Tuning a helical minibinder against the protein D3E3M2

The starting design is a 101-residue minibinder that lays its second and third helices across a largely helical surface of its target, the protein with UniProt accession D3E3M2. Every structure and every effect on binding described here comes from computation, not experiment.

Target sequence: MVELRVNAGNVKNPNVHKIGIIALGSHLENHGPALPIDTDAKIASHIAFQASLESGAKFLGVIYPAHELKEINHGIHVSLEDLTDEIVKVLKSAKKFLRISSVIIVNGHGGNLPIVTTLYDIEERTGLLITLNSKIIESEGPHGGSGELSMAKALGIIDESQVENQTNLEEYGEVGLYMFGEARRNDPNIEEGALDVEENGVYVDDVYGQELLKLAINSVLLDVEKQLDSHYGY

Starting binder sequence: SDEELAEKIEELLERAKELVRRAIELDREGRYEEAFRLYLEAIELLLRALRKLYRALEKEPDPERREELRKEIEELRREIEEYLKRAEELREILWEERAEK

Here is the predicted structure of the unmutated complex.
């Protein structure tokens, strides 16, 4: 069996080779007509990849399956248990072959937030220190709204010819999660986002999109620093 | 409402101003990791305020008020760029300090 030179390449810190950065989907969700169904995965993977370039941590790719509340049916999702099991499977393989000791998961999808309740299980089953970074979810605003449109423009994945149709909520009610009445009744943050899109519309600004991406990338880089300090004793 | 939007913008800007003041103090004291964290927190609040300013501009029918909003947006974008640049400089300092040990 070939032996991989896992520490080869440009390294800013000798322990950073032991850190993996992986993006977490979704890639199967409607985001209105202006955004692709894999918007979450493309945004999260860009953030994860850029953080890996700047830090020297290993880029582990993207986990595409995603979780969501049953009352939100804008895409194809899996249970929390199945998502947790998939994360464990991928990270066990990464630990075995790349000799990593910790991972930063860059979450691109709000429906994945319940993973916080299974992080300890993931850590026990993999033997890895896990940090979940959901900064972009916290900063971007409503589903399919201005934040995602602006980042999509910065990344070159927006269909600008469809932006004027993005708030046709009769047809594209997944925007702002507007059509999901039970979810809106159960979560005031979802209700706020739906009302925002309905009342205020959307806009596209690629400079704003770049600033959101930079915020999220630097947040992941801060997580790299924290892992270097607390886990590796540097 | 328009009044609620303006109040939320003012609240965000005030909170961000306090974080920036604290970040600058930490930066001057050489407490770079703490300053870096506070700059990022401030930038997040400023980006939220910027998003709300774009909404205010979209809804504003009065040409003179629209021009005032454009100026506020441009000033805020310059501030965000400056704080992002400083945060990135602090990150580079932190990486250099770690590499020397």
């Amino acid at each position: 069996m070939v032996e991989l030179r896992v520490n080869a390449g440009n390294v800013k810190n000798p322990n950073v080779h032991k850190i993996g950065i992986i993006a977490l989907g979704s890639h199967l969700e409607n985001h209105g007509p202006a955004l692709p169904i894999d918007t979450d995965a493309k945004i999260a993977s860009h953030i994860a990849f850029q953080a890996s370039l700047e830090s020297g941590a290993k880029f582990l790719g993207v986990i595409y399956p995603a979780h969501e509340l049953k009352e939100i049916n804008h895409g194809i999702h899996v249970s929390l248990e199945d998502l947790t099991d998939e994360i464990v499977k991928v990270l066990k393989s990464a630990k075995k072959f790349l000799r990593i000791s910790s991972v930063i998961i860059v979450n691109g999808h709000g429906g994945n937030l319940p993973i916080v309740t299974t992080l300890y299980d993931i850590e026990e089953r993999t033997g890895l220190l896990i940090t979940l970074n959901s900064k972009i979810i916290e900063s971007e605003g409503p589903h399919g709204g201005s934040g995602e449109l602006s980042m999509a423009k910065a990344l070159g994945i927006i269909d600008e010819s469809q932006v004027e149709n993005q708030t046709n909520l009769e047809e594209y009610g997944e925007v702002g999660l507007y059509m999901f009445g039970e979810a809106r009744r159960n979560d005031p943050n979802i209700e706020e986002g739906a009302l925002d899109v309905e009342e205020n519309g959307v806009y596209v600004d690629d400079v704003y999109g770049q600033e959101l991406l930079k915020l999220a990338i630097n947040s992941v880089l801060l997580d790299v620093e924290k892992q270097l300090d607390s886990h590796y004793g540097y | 409402s328009d009044e609620e939007l303006a109040e939320k913008i003012e609240e965000l800007l005030e909170r961000a101003k306090e974080l920036v003041r604290r970040a600058i103090e930490l930066d001057r004291e050489g407490r770079y990791e703490e300053a870096f964290r506070l700059y990022l927190e401030a930038i997040e609040l400023l980006l939220r305020a910027l998003r709300k300013l774009y909404r205010a501009l979209e809804k504003e029918p009065d040409p003179e008020r629209r021009e005032e909003l454009r100026k506020e947006i441009e000033e805020l974008r310059r501030e965000i760029e400056e704080y992002l640049k400083r945060a990135e400089e602090l990150r580079e300092i932190l990486w250099e300090e770690r590499a020397e040990k």

At the center, binder Leu40, Ile43 and Leu47 gather around target Leu215, and binder Glu44 forms a salt bridge with target Lys135. On one side, binder Trp95 rests on target Val224 and Leu228. On the other, binder residues 51 to 59 face target Asp196, Asn200 and Tyr203. Each trial alters the template, the best design so far, and is judged against it.

Trial 1 changes Tyr54 to Trp and Lys59 to Glu, a pair predicted to be strongly beneficial. The larger ring still lies against target Tyr203 but loses the hydrogen bond to target Asp205, and Glu59 gives up the bond to target Asn200. These losses do not explain the gain, and neither change can be credited alone. Both enter the template.

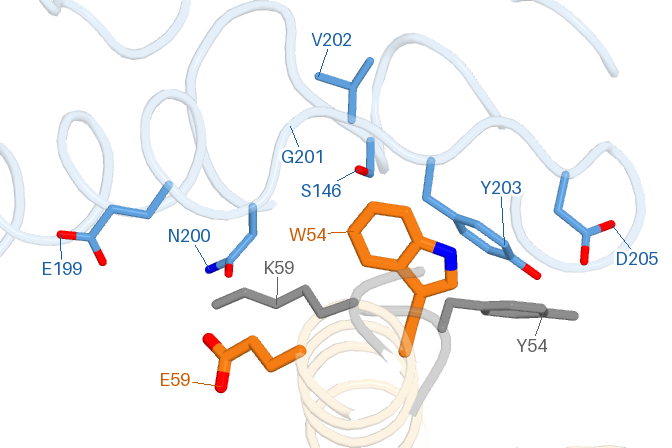
Tyr54 to Trp and Lys59 to Glu, with old side chains gray, new ones orange, and target residues, including Asn200, Tyr203 and Asp205, blue. These views use one predicted model apiece and draw its polar contacts as dashes; only those that persist from model to model count as bonds in the text.

Trial 2 combines Trp54 to Ser, Glu58 to Arg and Arg70 to Ala, and is predicted to be deleterious. Ser54 still touches target Tyr203, while Arg58 reaches both that ring and the backbone of target Asn200. Position 70 has no lasting target contact either way. Losing the broad indole surface may hurt here, but the template's Trp54 is not tested alone. Nothing is kept.

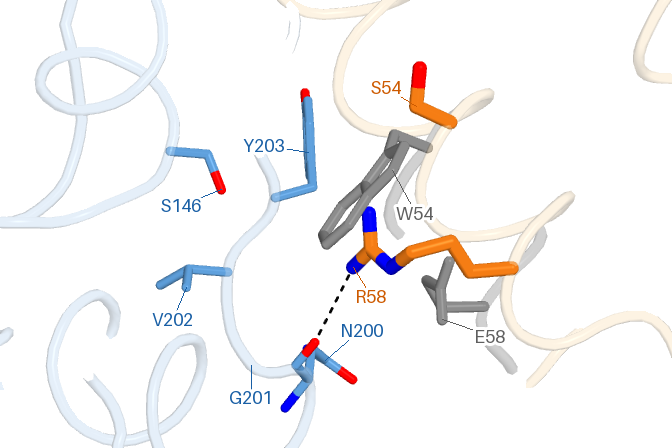
Trp54 to Ser and Glu58 to Arg beside target Asn200 and Tyr203.

In trial 3, Leu57 to Ala is predicted to be neutral. Neither side chain steadily engages the target, which probably explains why trimming it matters little. The template stands.

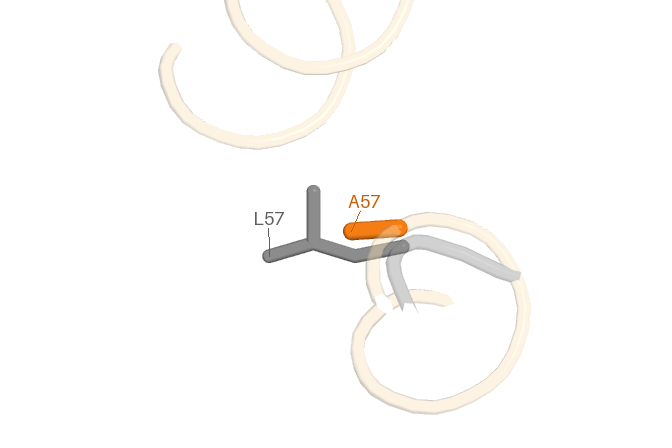
Leu57 to Ala, with no target residue near enough to draw.

Trial 4 changes Trp54 to Ser and Glu59 to Lys, and is predicted, with some doubt, to be deleterious. Ser54 stays against target Tyr203 and Lys59 regains its hydrogen bond to target Asn200. However, binder Leu47 loses touch with target Leu212 and Leu215, which may outweigh that bond. The pair is dropped.

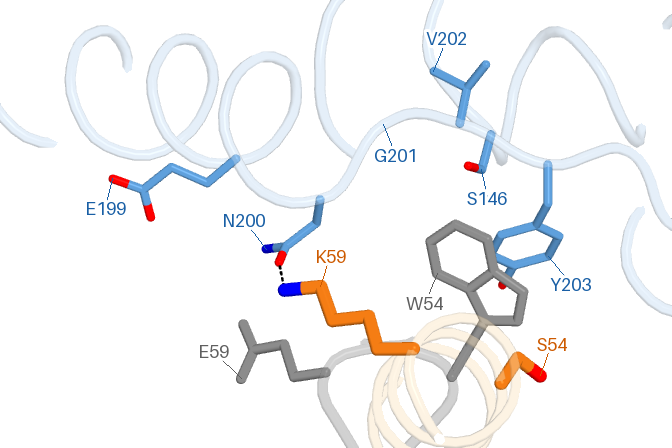
Trp54 to Ser and Glu59 to Lys near target Glu199, Asn200 and Tyr203.

Arg55 to Gln and Leu84 to Met, in trial 5, are predicted to be highly beneficial. Gln55 remains against target Asn200 but forfeits a salt bridge with target Asp196. Met84 keeps leucine's contacts with target Glu211 and Lys214 and also reaches target Leu215. A longer, flexible nonpolar chain may fill this spot better, though its effect is not isolated. Both changes carry forward.

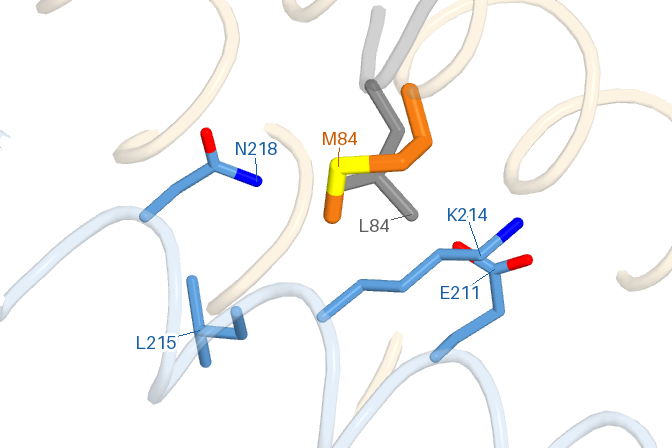
Leu84 to Met among target Glu211, Lys214, Leu215 and Asn218.

Trial 6 pairs Arg37 to Glu with Glu58 to Arg, and the result is predicted to be neutral. Glu37 keeps contact with target Leu222 and adds a salt bridge to target Lys226. Position 58 goes from leaning on target Asn200 to hydrogen bonding with the backbone there and at target Val202. Water competes for such polar groups, perhaps cancelling the gain. Neither change is retained.

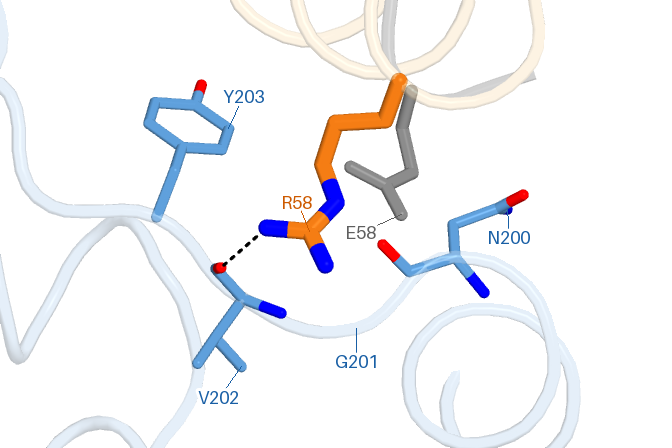
Glu58 to Arg alongside target Asn200 and Val202.

Trial 7 introduces Glu44 to Lys, Leu47 to Phe and Glu81 to Leu, together predicted to be severely deleterious. In the template, Glu44 pairs with target Lys135, Leu47 nestles among target Tyr208, Leu212 and Leu215, and Glu81 touches target Val207. The variant cannot be placed reliably, so its contacts are unknown. Charge repulsion at 44 and crowding at 47 are plausible causes. All three are discarded.

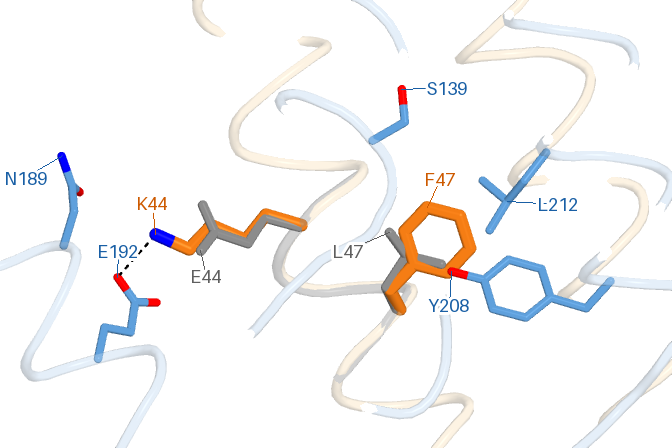
Leu47 to Phe and Glu44 to Lys, with the old binder overlaid on the new pose, near target Ser139, Tyr208 and Leu212.

Tested alone in trial 8, Glu58 to Arg is predicted to be neutral. Arginine keeps the contact with target Asn200 and bonds to its backbone, but binder Trp54 loses a hydrogen bond it had formed with target Asp205. The exchange may be about even, and the template is unchanged.

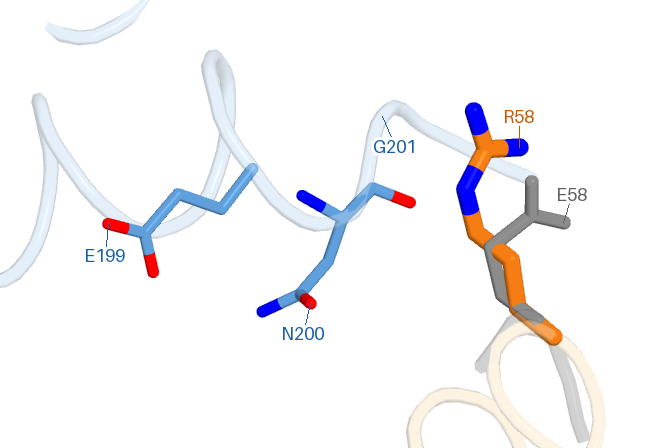
Glu58 to Arg next to target Glu199, Asn200 and Gly201.

For trial 9, Arg37 to Glu and Glu81 to Ala, the effect is predicted to be neutral. Glu37 again pairs with target Lys226. Ala81 removes a negative charge near target Glu211 but also the contact with target Val207, possibly offsetting the relief. The pair is set aside.

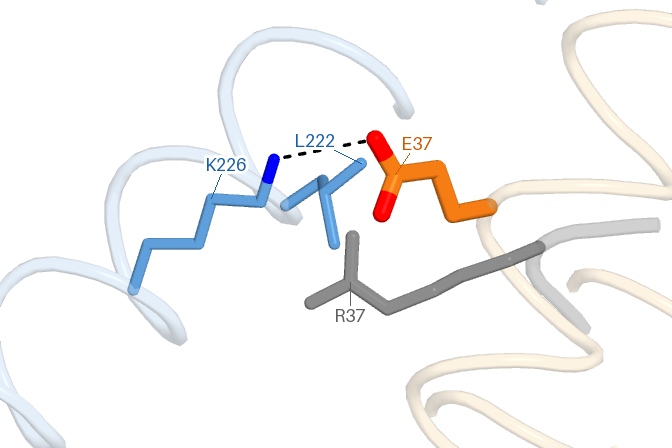
Arg37 to Glu with target Leu222 and Lys226.

Trial 10 changes Glu58 to Arg and Glu59 to Lys, and is predicted to be beneficial. Position 58 leaves target Asn200 and only grazes target Val202, while Lys59 turns a faint contact with that asparagine into a hydrogen bond. Binder Gln55 also bonds to target Asp196. Since Arg58 alone makes no difference to this template, lysine appears to supply the gain, at least with Arg58 beside it. Both are adopted.

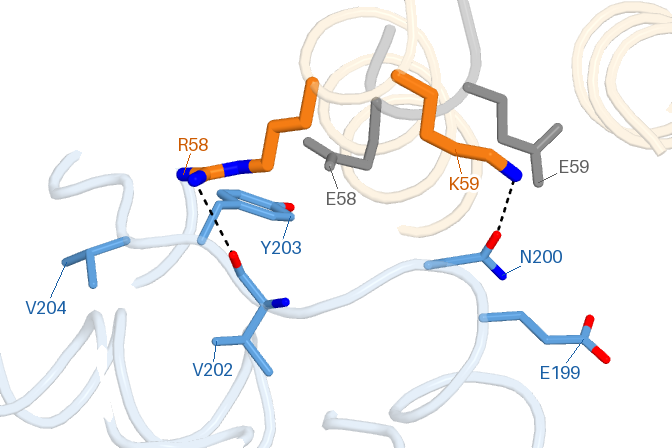
Glu58 to Arg and Glu59 to Lys facing target Glu199, Asn200 and Val202.

Arg37 to Glu, by itself in trial 11, is predicted to be neutral. The salt bridge to target Lys226 forms, but binder Leu40 slips off target Leu222 and binder Gln55 loses its bond to target Asp196. The template keeps Arg37.

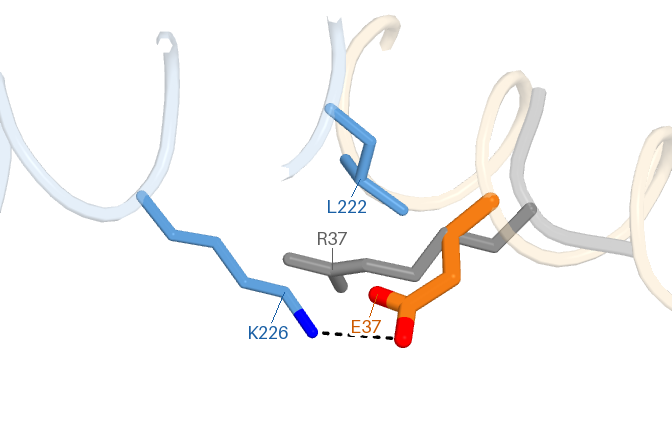
Arg37 to Glu beside target Leu222 and Lys226.

In trial 12, Trp54 to Ser is predicted to be slightly beneficial. Serine retains the contact with target Tyr203 but loses tryptophan's packing and hydrogen bond with target Asp205, so the contacts offer no clear reason. Set against trials 2 and 4, this suggests that the value of a large ring here depends on its neighbors. Ser54 joins the template.

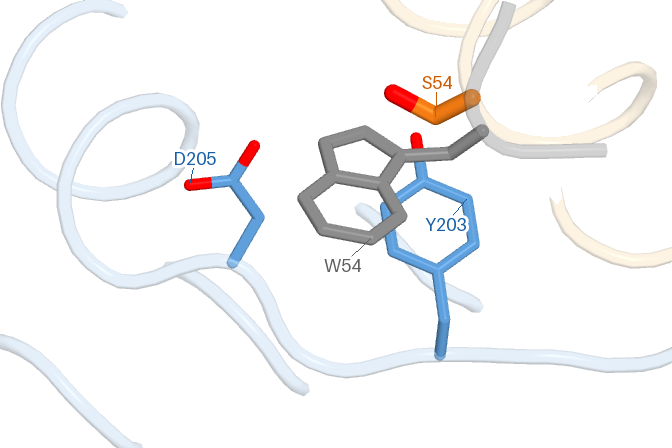
Trp54 to Ser near target Tyr203 and Asp205.

Trial 13 applies Arg37 to Glu to this new template, where it is predicted to be neutral. Both side chains lie against target Leu222, and glutamate's added pairing with target Lys226 brings no clear advantage. It is not kept.

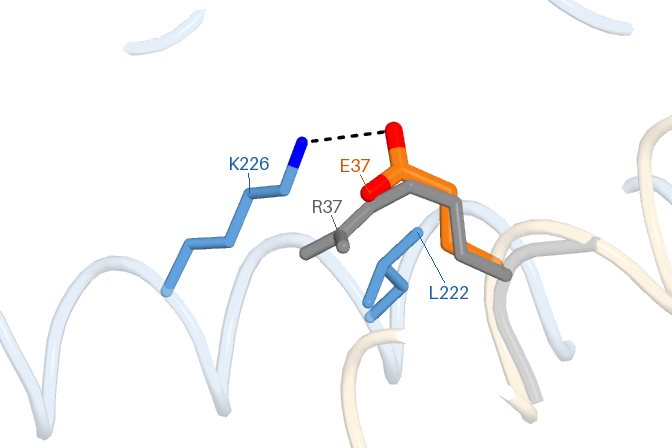
Arg37 to Glu opposite target Leu222 and Lys226.

Arg58 to Tyr and Arg98 to Met make up trial 14, which is predicted to be neutral. Tyr58 leaves target Tyr203 and merely brushes the preceding residues. Met98 loses salt bridges to target Glu225 and Asp229 but lies against target Glu225 and Leu228, suggesting those charge pairs are dispensable. The template stays as it is.

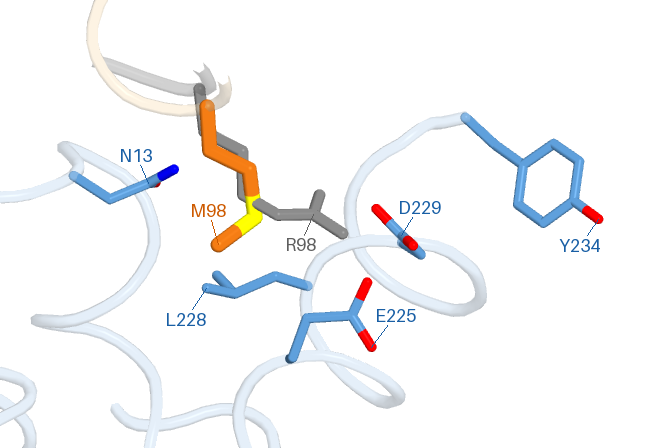
Arg98 to Met amid target Glu225, Leu228, Asp229 and Tyr234.

Trial 15, Arg37 to Glu with Ile73 to Val, is predicted to be neutral. Glu37 gains its usual bridge to target Lys226, and neither residue at 73 holds a steady contact with the target. Neither change carries forward.

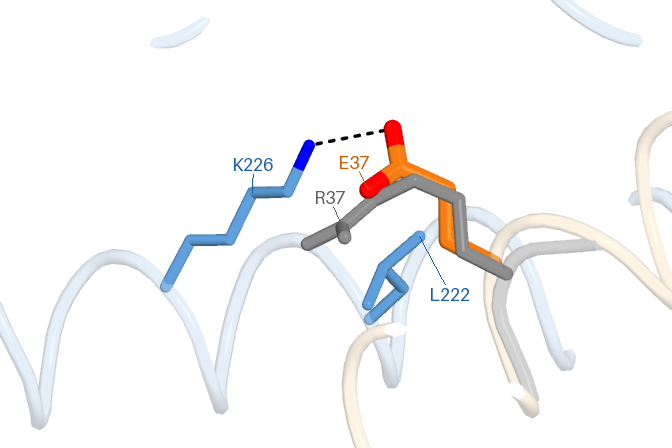
Arg37 to Glu, shown with target Leu222 and Lys226.

Trial 16 repeats Arg37 to Glu with Glu81 to Ala, now predicted to be slightly beneficial. Glu37 pairs with target Lys226, and Ala81 removes the like charge beside target Glu211. Comparison with trial 13 suggests that alanine tips the balance. Unlike in trial 9, Glu81 has already lost its contact with target Val207, so removing it may cost less. The template takes both changes.

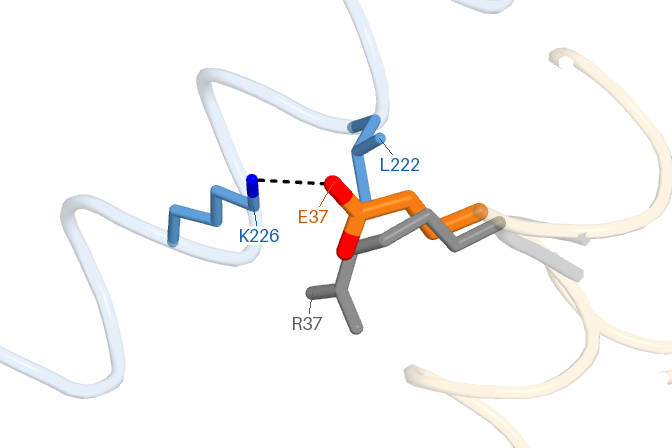
Arg37 to Glu close to target Leu222 and Lys226.

Trial 17 changes Ile43 to Tyr, Leu47 to Arg and Met84 to Tyr, a set predicted to be strongly deleterious. All three original residues border target Leu215, Ile43 only lightly, and the variant has no trustworthy placement. A charge and two bulky rings probably fit this nonpolar center poorly, though the blame cannot be divided. The set is rejected.

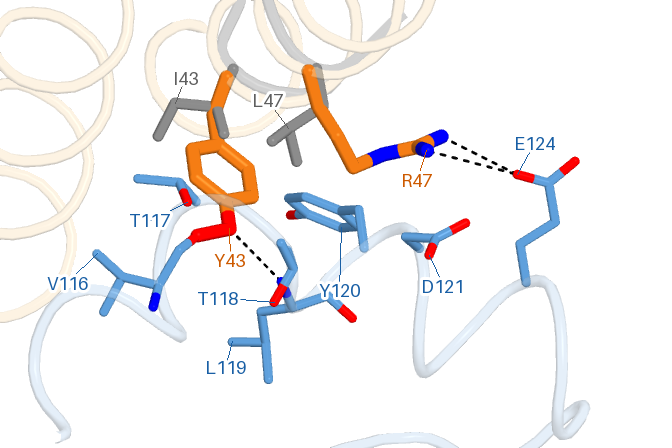
Leu47 to Arg and Ile43 to Tyr, with the old binder overlaid on the new pose, near target Val116 to Asp121 and Glu124.

The best design is the template from trial 16, predicted to bind far better than the start. It carries Arg37 to Glu, Tyr54 to Ser, Arg55 to Gln, Glu58 to Arg, Glu81 to Ala and Leu84 to Met, with position 59 back at lysine.

Final binder sequence: SDEELAEKIEELLERAKELVRRAIELDREGRYEEAFELYLEAIELLLRALRKLSQALRKEPDPERREELRKEIEELRREIAEYMKRAEELREILWEERAEK

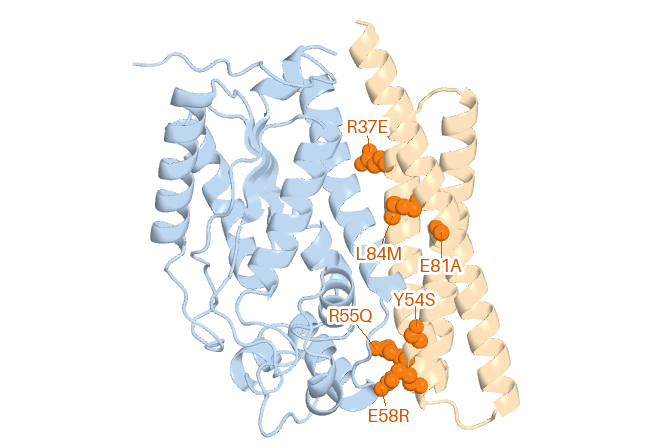
The final complex, with the target pale blue, the binder pale orange and side chains that differ from the start as orange spheres.

Against this target, the predictions favor a nonpolar center of moderately sized side chains, with binder Leu40, Leu47 and Met84 covering target Leu215. Around it, binder Glu44 pairs with target Lys135, binder Arg51, Arg77 and Arg91 meet acidic partners, and binder Phe36 and Trp95 supply aromatic packing, although none of these is tested singly. Facing target Asp196 to Tyr203, the favored set is polar and basic: Gln55, Arg58 and Lys59, in whose company a small serine suffices at 54.

Alanine at binder position 81 together with glutamate at 37 is mildly favored, while position 98 appears tolerant, and an extra peripheral salt bridge alone does little for predicted binding. What the predictions most disfavor are combined changes that bring positive charge and aromatic bulk into the center, around binder positions 43, 44, 47 and 84.